# Side-chain swaps in a minibinder for arginyl-tRNA synthetase

This site on arginyl-tRNA synthetase from Tenacibaculum sets a short, oily helix beside strands bearing charged and polar groups. A binder must shield the oily side chains from water without burying charges that have no partner.

Target sequence: MLFNITYTDKDDLAEINSLVGKPISFIQSLRLRGVGSGRMIVEEVSANLQKILTKVNELDYGSIELRPNGVIVYITKQMRRFCLVVPYYKLVVFNDTFFSIHSDNSFIRFRKDIKFKENKKFIDKMMNLKGVKTQNHFL

Starting minibinder, 67 residues: SFEYLNAAEIEEVVSLMPEPLQKYLREKENVGEANKVFREFYEAYDKVRIDMTLDQFLEAYAKYVNQ

The predicted pose of the binder on its target:
Amino acid sequence: MLFNITYTDKDDLAEINSLVGKPISFIQSLRLRGVGSGRMIVEEVSANLQKILTKVNELDYGSIELRPNGVIVYITKQMRRFCLVVPYYKLVVFNDTFFSIHSDNSFIRFRKDIKFKENKKFIDKMMNLKGVKTQNHFL
Amino acid sequence: SFEYLNAAEIEEVVSLMPEPLQKYLREKENVGEANKVFREFYEAYDKVRIDMTLDQFLEAYAKYVNQ
Repeated sequence: MLFNITYTDKDDLAEINSLVGKPISFIQSLRLRGVGSGRMIVEEVSANLQKILTKVNELDYGSIELRPNGVIVYITKQMRRFCLVVPYYKLVVFNDTFFSIHSDNSFIRFRKDIKFKENKKFIDKMMNLKGVKTQNHFL
Repeated sequence: SFEYLNAAEIEEVVSLMPEPLQKYLREKENVGEANKVFREFYEAYDKVRIDMTLDQFLEAYAKYVNQ
């Protein structure tokens, strides 16, 4: 679910928290060795997101934040900020030529440049949290 | 979000920091002073978290406090 977060909206924050949980606490974030990715270049977004984000022809940056029950994919475009909120049960990750986050009919595809290697540990943590949360759902 | 840390949690947080920062943090006299430092640290990181990982921020901060 895509949100415009250029300015704080309490109803949107409450909805985001209901979808993926509240921010991970300071001490838990340290235990996890951080809960945010480094900055990545957005290569492409799905057609439905492109309509809302307008054009992806400009260099855009994104990052990913871990939440207890999902992830938030941030995109900064000029002076506007957006986030795609993805519960773990909807999260599909592709990590081949590109690094892509999929949720339903939406995707955000990131370029795997020289700095992308810095995100290996983050991606491992994300996949581990997804696995744990999905497994516990079936128990 | 930042939650007030007890003495055991403070010791855990210090042990998770890079070595130069551990020395700096162990100079704090009490739980209250330690929490003030950690809150300021958390708030500083929150402003830049979209641009860098926690590990990158910790390395930069460790260099800063040792100047």

All structures and binding effects described here are computed rather than measured.

The target helix presents Phe26, Ile27, Leu30 and Arg31, and its strands present Ser63, Glu65, Tyr74 and Arg81. Each step alters the baseline, the best binder so far, and is compared with it.

1. Our calculations indicate that F2M is about neutral toward complex formation. In the binder's opening loop, Phe2 rests against target Phe26, whereas methionine finds no lasting partner. Binder Ser1, Val13 and Phe38 also lose contact with Phe26, so the contacts do not explain the tolerance. The baseline keeps Phe2.

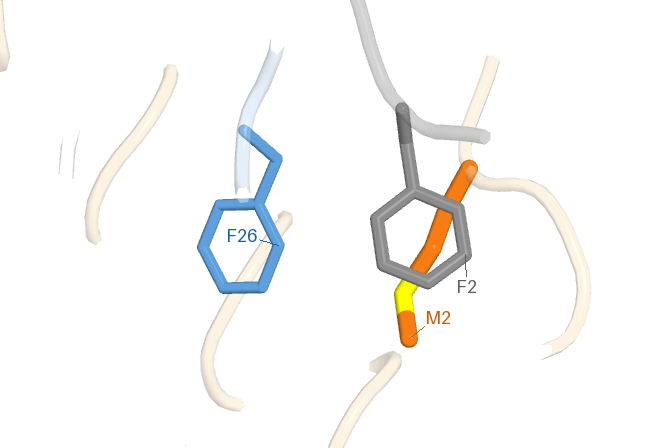
F2M beside target Phe26, with the old side chain gray, the new one orange and the target blue. These views use one predicted model apiece and draw its polar contacts as dashes; only those that persist from model to model count as bonds in the text.

2. Introduced into this binder, I50P is a large predicted setback. Ile50, in helix 3, lies against target Tyr74. With proline, a backbone hydrogen bond to target Ser63 replaces that packing, the binder shifts, and its Asp51 loses a salt bridge to target Arg39. Proline lacks an amide hydrogen and may distort the helix. Ile50 stays.

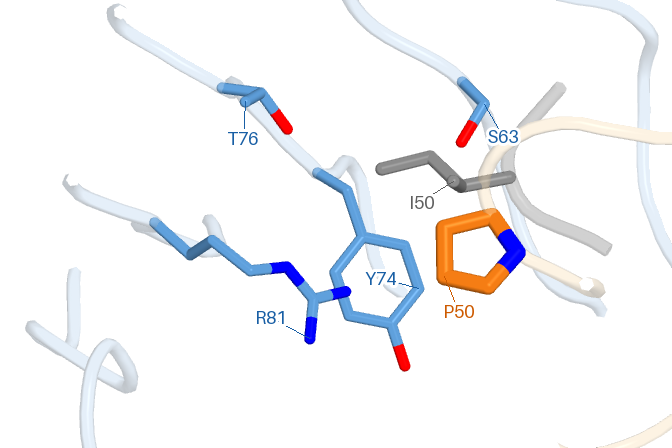
I50P with target Ser63, Tyr74, Thr76 and Arg81.

3. The complex bearing F38L and N66Q is predicted to be tighter. Leu38, in helix 3, still meets target Phe26, while position 66, in helix 4, has no stable partner before or after. Binder Ile50 and Asp51 now engage target Arg81, perhaps outweighing contacts lost elsewhere. Neither swap can be credited alone, and both enter the baseline.

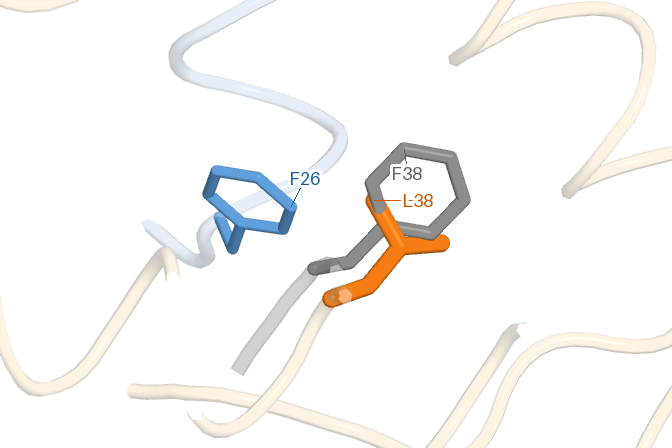
F38L beside target Phe26.

4. Against the target, F2I with I50Y makes for a worse predicted binder. Ile2 still touches target Phe26, and Tyr50 still reaches target Tyr74 and Arg81. However, position 50 loses the backbone hydrogen bond it makes to target Ser63 in this baseline, and helix 1 loses some packing. The bulkier ring may fit poorly, but either swap could be responsible. Both are dropped.

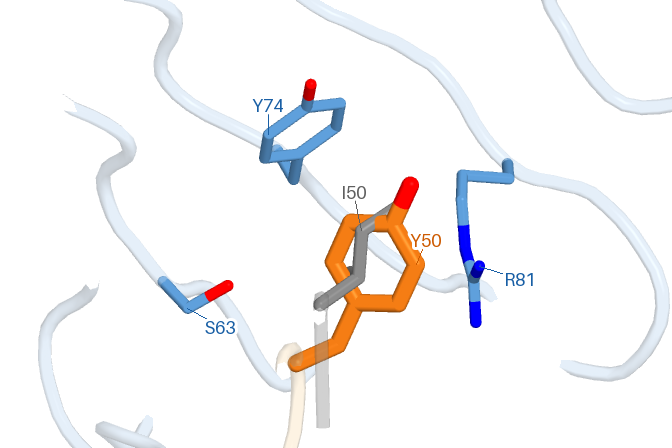
I50Y with target Ser63, Tyr74 and Arg81.

5. For V13G with R49N, the computed verdict is a heavy loss. Val13, in helix 1, covers target Ile27 and Leu30, and Arg49, in helix 3, pairs with target Glu65. The variant cannot be placed reliably on the target, so blaming the missing nonpolar surface and charge is only an inference. The baseline stands.

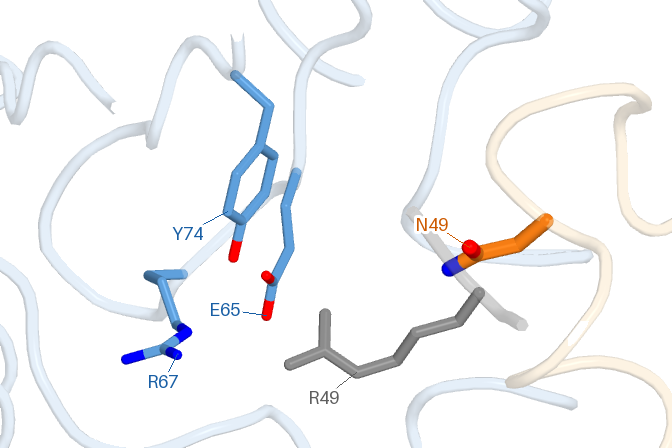
R49N with target Glu65, Arg67 and Tyr74.

6. Basically, L5R with F41H pushes predicted binding sharply downward. The binder's loop residue Leu5 touches target Ile27, and its Phe41, in helix 3, touches target Phe26. No dependable arrangement emerges for the variant, though polar groups plausibly make poor partners for these oily residues. Neither swap is kept.

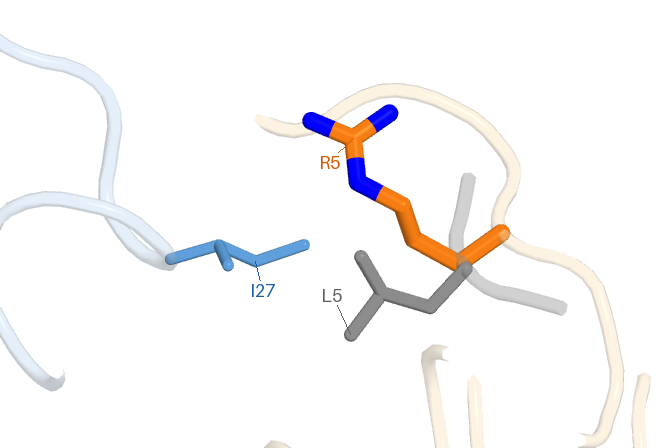
L5R beside target Ile27.

7. Our calculations indicate that E12D with L38M disfavors complex formation. Glu12, in helix 1, lies along target Arg31 and forms a salt bridge with it. Aspartate, one carbon shorter, apparently cannot reach. Met38 only grazes target Phe26, Ile27 and Leu30, giving up leucine's packing on Phe26. Both swaps are discarded.

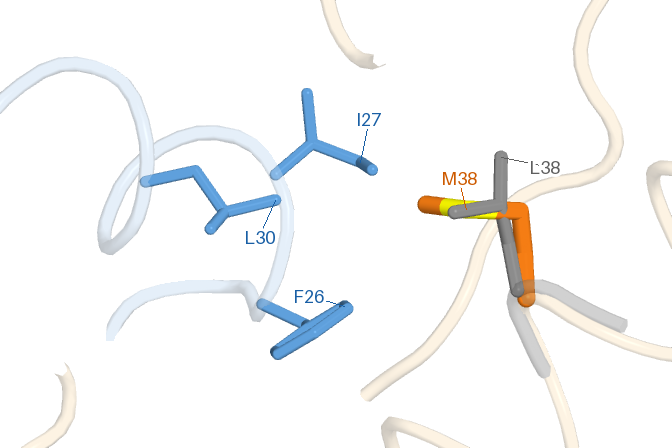
L38M with target Phe26, Ile27 and Leu30.

8. Introduced together, E9P and L38Y are a major setback for modelled binding. Pro9 loses the contact Glu9 makes with target Ile27 and may disturb helix 1, whose Val13 also leaves Ile27. Tyr38 still meets target Phe26. New contacts elsewhere do not appear to compensate, and the baseline is unchanged.

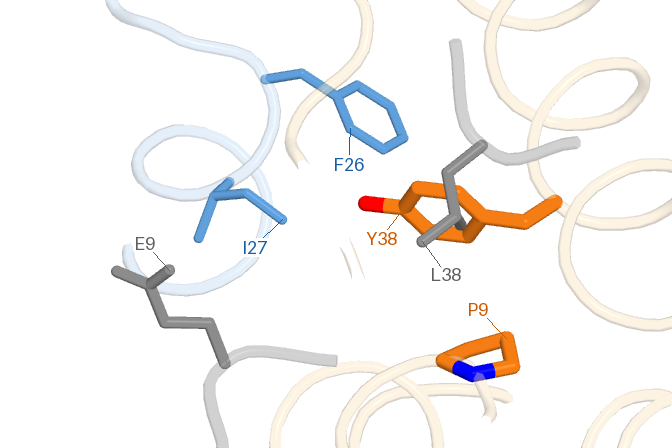
L38Y and E9P with target Phe26 and Ile27.

9. The complex bearing F41M is expected to be tighter. Methionine preserves this position's contact with target Phe26. Binder Tyr45 now reaches Phe26 too, and binder Met17 reaches target Leu30, although the binder's Phe2 and Leu38 let go of Phe26. A flexible chain may let its neighbors settle better than a rigid ring does. Met41 joins the baseline.

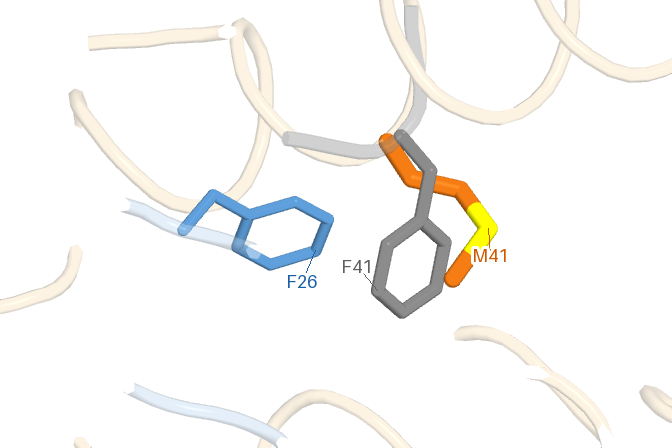
F41M beside target Phe26.

10. Against the target, V14L with I50P makes for a much worse predicted binder. Position 14, in helix 1, holds no lasting contact either way. Pro50 touches target Ser63 but gives up the hydrogen bond to it and the packing on target Tyr74 and Arg81. Binder Asp51 also loses Arg81. Step 2 makes proline the likelier cause, and neither swap is retained.

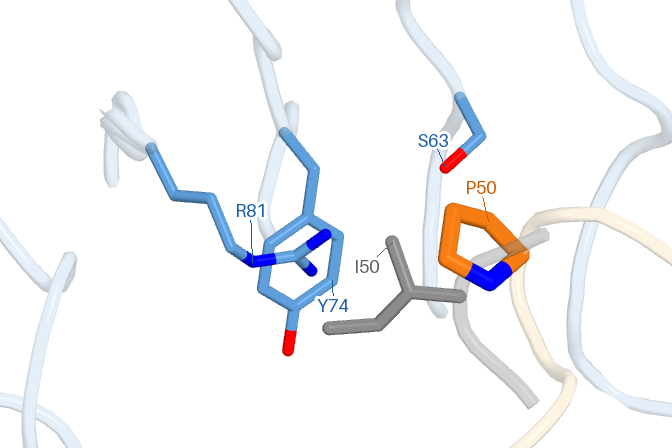
I50P with target Ser63, Tyr74 and Arg81.

11. For L5V with Y42G, the computed verdict is a gain. Val5 keeps the contact with target Ile27, while Gly42, in helix 3, scarcely brushes target Phe26, against which tyrosine rested. The binder's loop residue Glu3 now engages target Ser25, Ile27 and Arg31, the last through a salt bridge. Smaller side chains may let the loop reposition. Both swaps are carried forward.

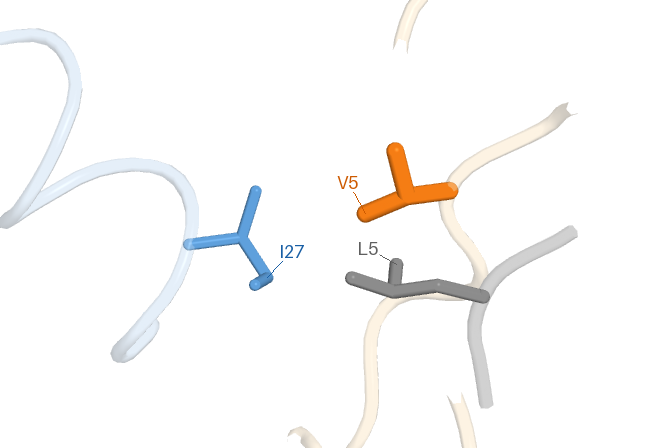
L5V beside target Ile27.

12. Basically, G42F pushes predicted binding downward. The ring restores packing against target Phe26, but the binder's opening loop changes partners, and Glu3 loses target Ile27 and Arg31. This single swap suggests that bulk at position 42 costs more elsewhere than it earns locally. Gly42 stays.

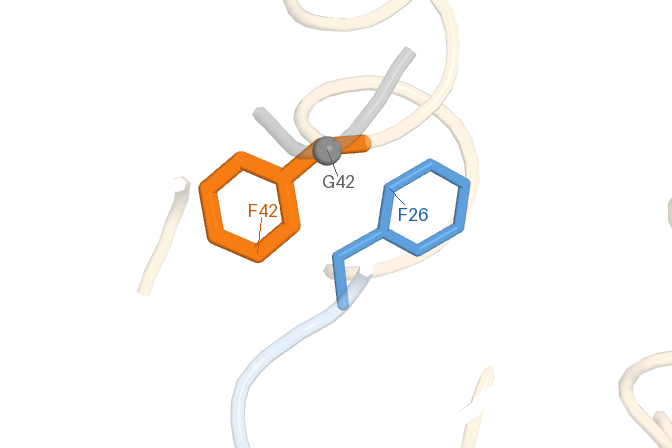
G42F beside target Phe26.

13. Our calculations indicate that E40R with I50P disfavors complex formation. Position 40, in helix 3, has no regular target partner with either charge. Pro50 keeps target Tyr74 but loses target Arg81, consistent with proline fitting this spot less well than isoleucine. The baseline stands.

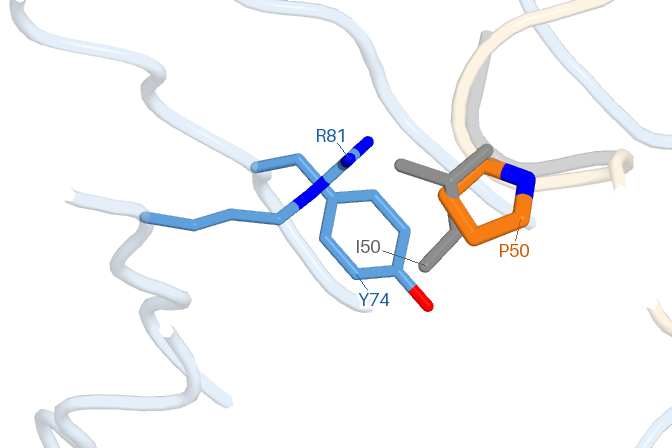
I50P with target Tyr74 and Arg81.

14. Introduced into this binder, G42Q and R49Y are a predicted setback. Gln42 adds packing against target Phe26. Tyr49 lies against target Glu65 and Tyr74 and hydrogen-bonds to the latter, but forfeits arginine's salt bridge to Glu65 and its hydrogen bond to the backbone of target Ile24. Added bulk and lost charge may both matter, and neither swap is kept.

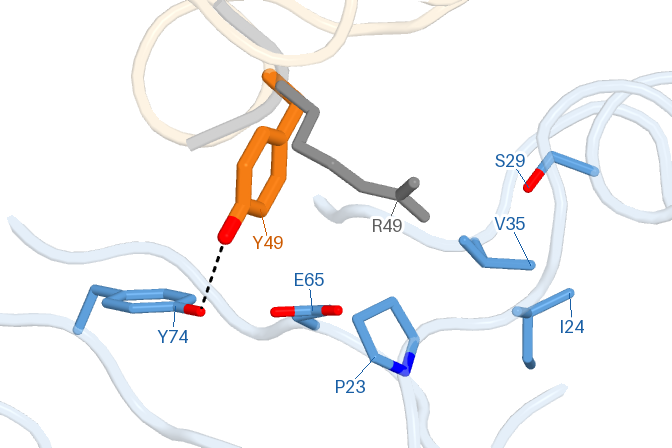
R49Y among target residues including Ile24, Glu65 and Tyr74.

15. The complex bearing R49I is predicted to be looser. Isoleucine touches target Glu65, but its side chain can neither pair with that charge nor donate a hydrogen bond to target Ile24. Made alone, this swap suggests that nonpolar contact cannot replace arginine's polar interactions. Arg49 stays.

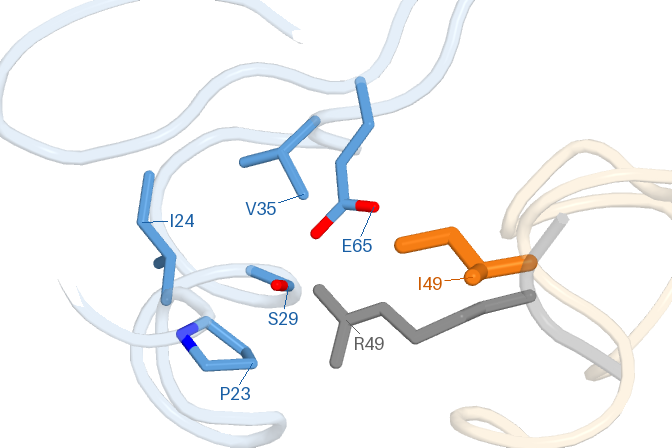
R49I among target residues including Ile24 and Glu65.

16. Against the target, D51M makes for a far worse predicted binder. Asp51, in helix 3, forms a salt bridge with target Arg81, which the uncharged methionine only skims. The bridge between binder Glu12 and target Arg31 also disappears. Losing these charge pairs probably explains the drop, and Asp51 is retained.

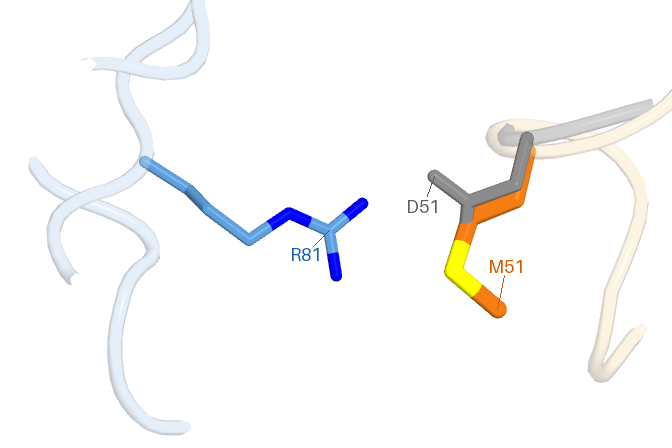
D51M beside target Arg81.

17. For Y45L with R49I, the computed verdict is a large loss. Leu45, in helix 3, still meets target Phe26, but binder Leu54 and Phe57 lose it, and Ile49 again gives up arginine's polar bonds. The drop exceeds that for R49I alone, suggesting that Tyr45 helps organize the packing around Phe26. Both swaps are dropped.

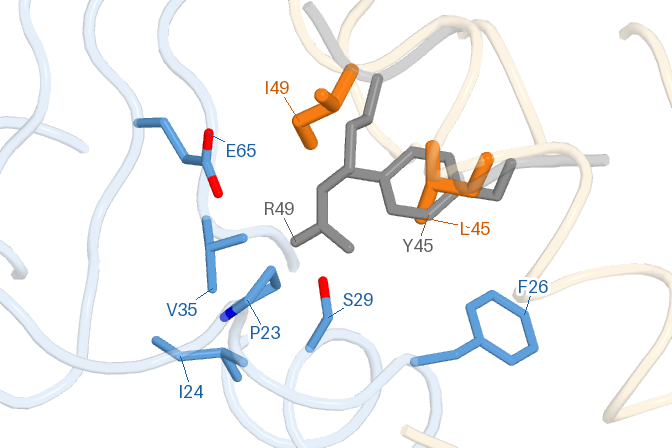
R49I and Y45L among target residues including Ile24, Phe26 and Glu65.

The best design overall is the baseline from step 11. It carries L5V, F38L, F41M, Y42G and N66Q, and is predicted to bind far better than the start.

Final sequence: SFEYVNAAEIEEVVSLMPEPLQKYLREKENVGEANKVLREMGEAYDKVRIDMTLDQFLEAYAKYVQQ

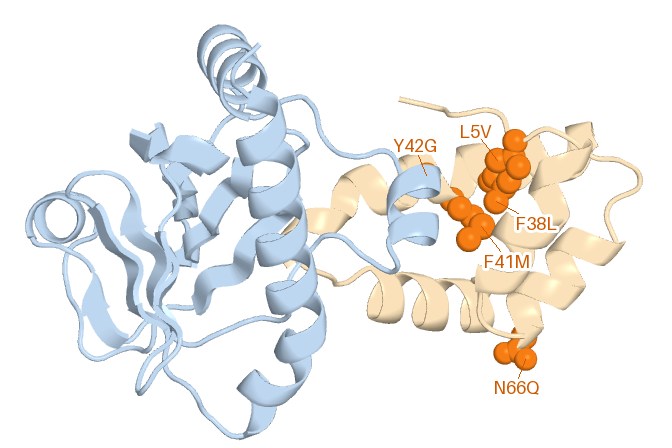
The whole final complex, with the target pale blue, the binder pale orange and side chains that differ from the start as orange spheres.

The predictions favor a nonpolar cover over the target helix. Binder Met17, Met41, Tyr45, Leu54, Phe57 and Leu58 surround target Phe26, binder Val5, Val13 and Leu38 cover target Ile27, and binder Leu16 helps bury target Leu30. More aromatic bulk is not necessarily better: single swaps favor methionine at 41 and glycine at 42 over phenylalanine. Support for Val5 and Leu38 comes only from paired swaps.

Around that cover, the predictions favor complementary charges, most clearly binder Arg49 facing target Glu65 and binder Asp51 facing target Arg81, with isoleucine between them at position 50. Binder glutamates at 3, 9 and 12 pair with target Arg31, though their separate contributions are untested. The predictions argue against proline at 50, bulk at 42 and uncharged replacements at 49 or 51. Less certainly, they also disfavor arginine at 5, histidine at 41, and helix-weakening residues at 9 or 13.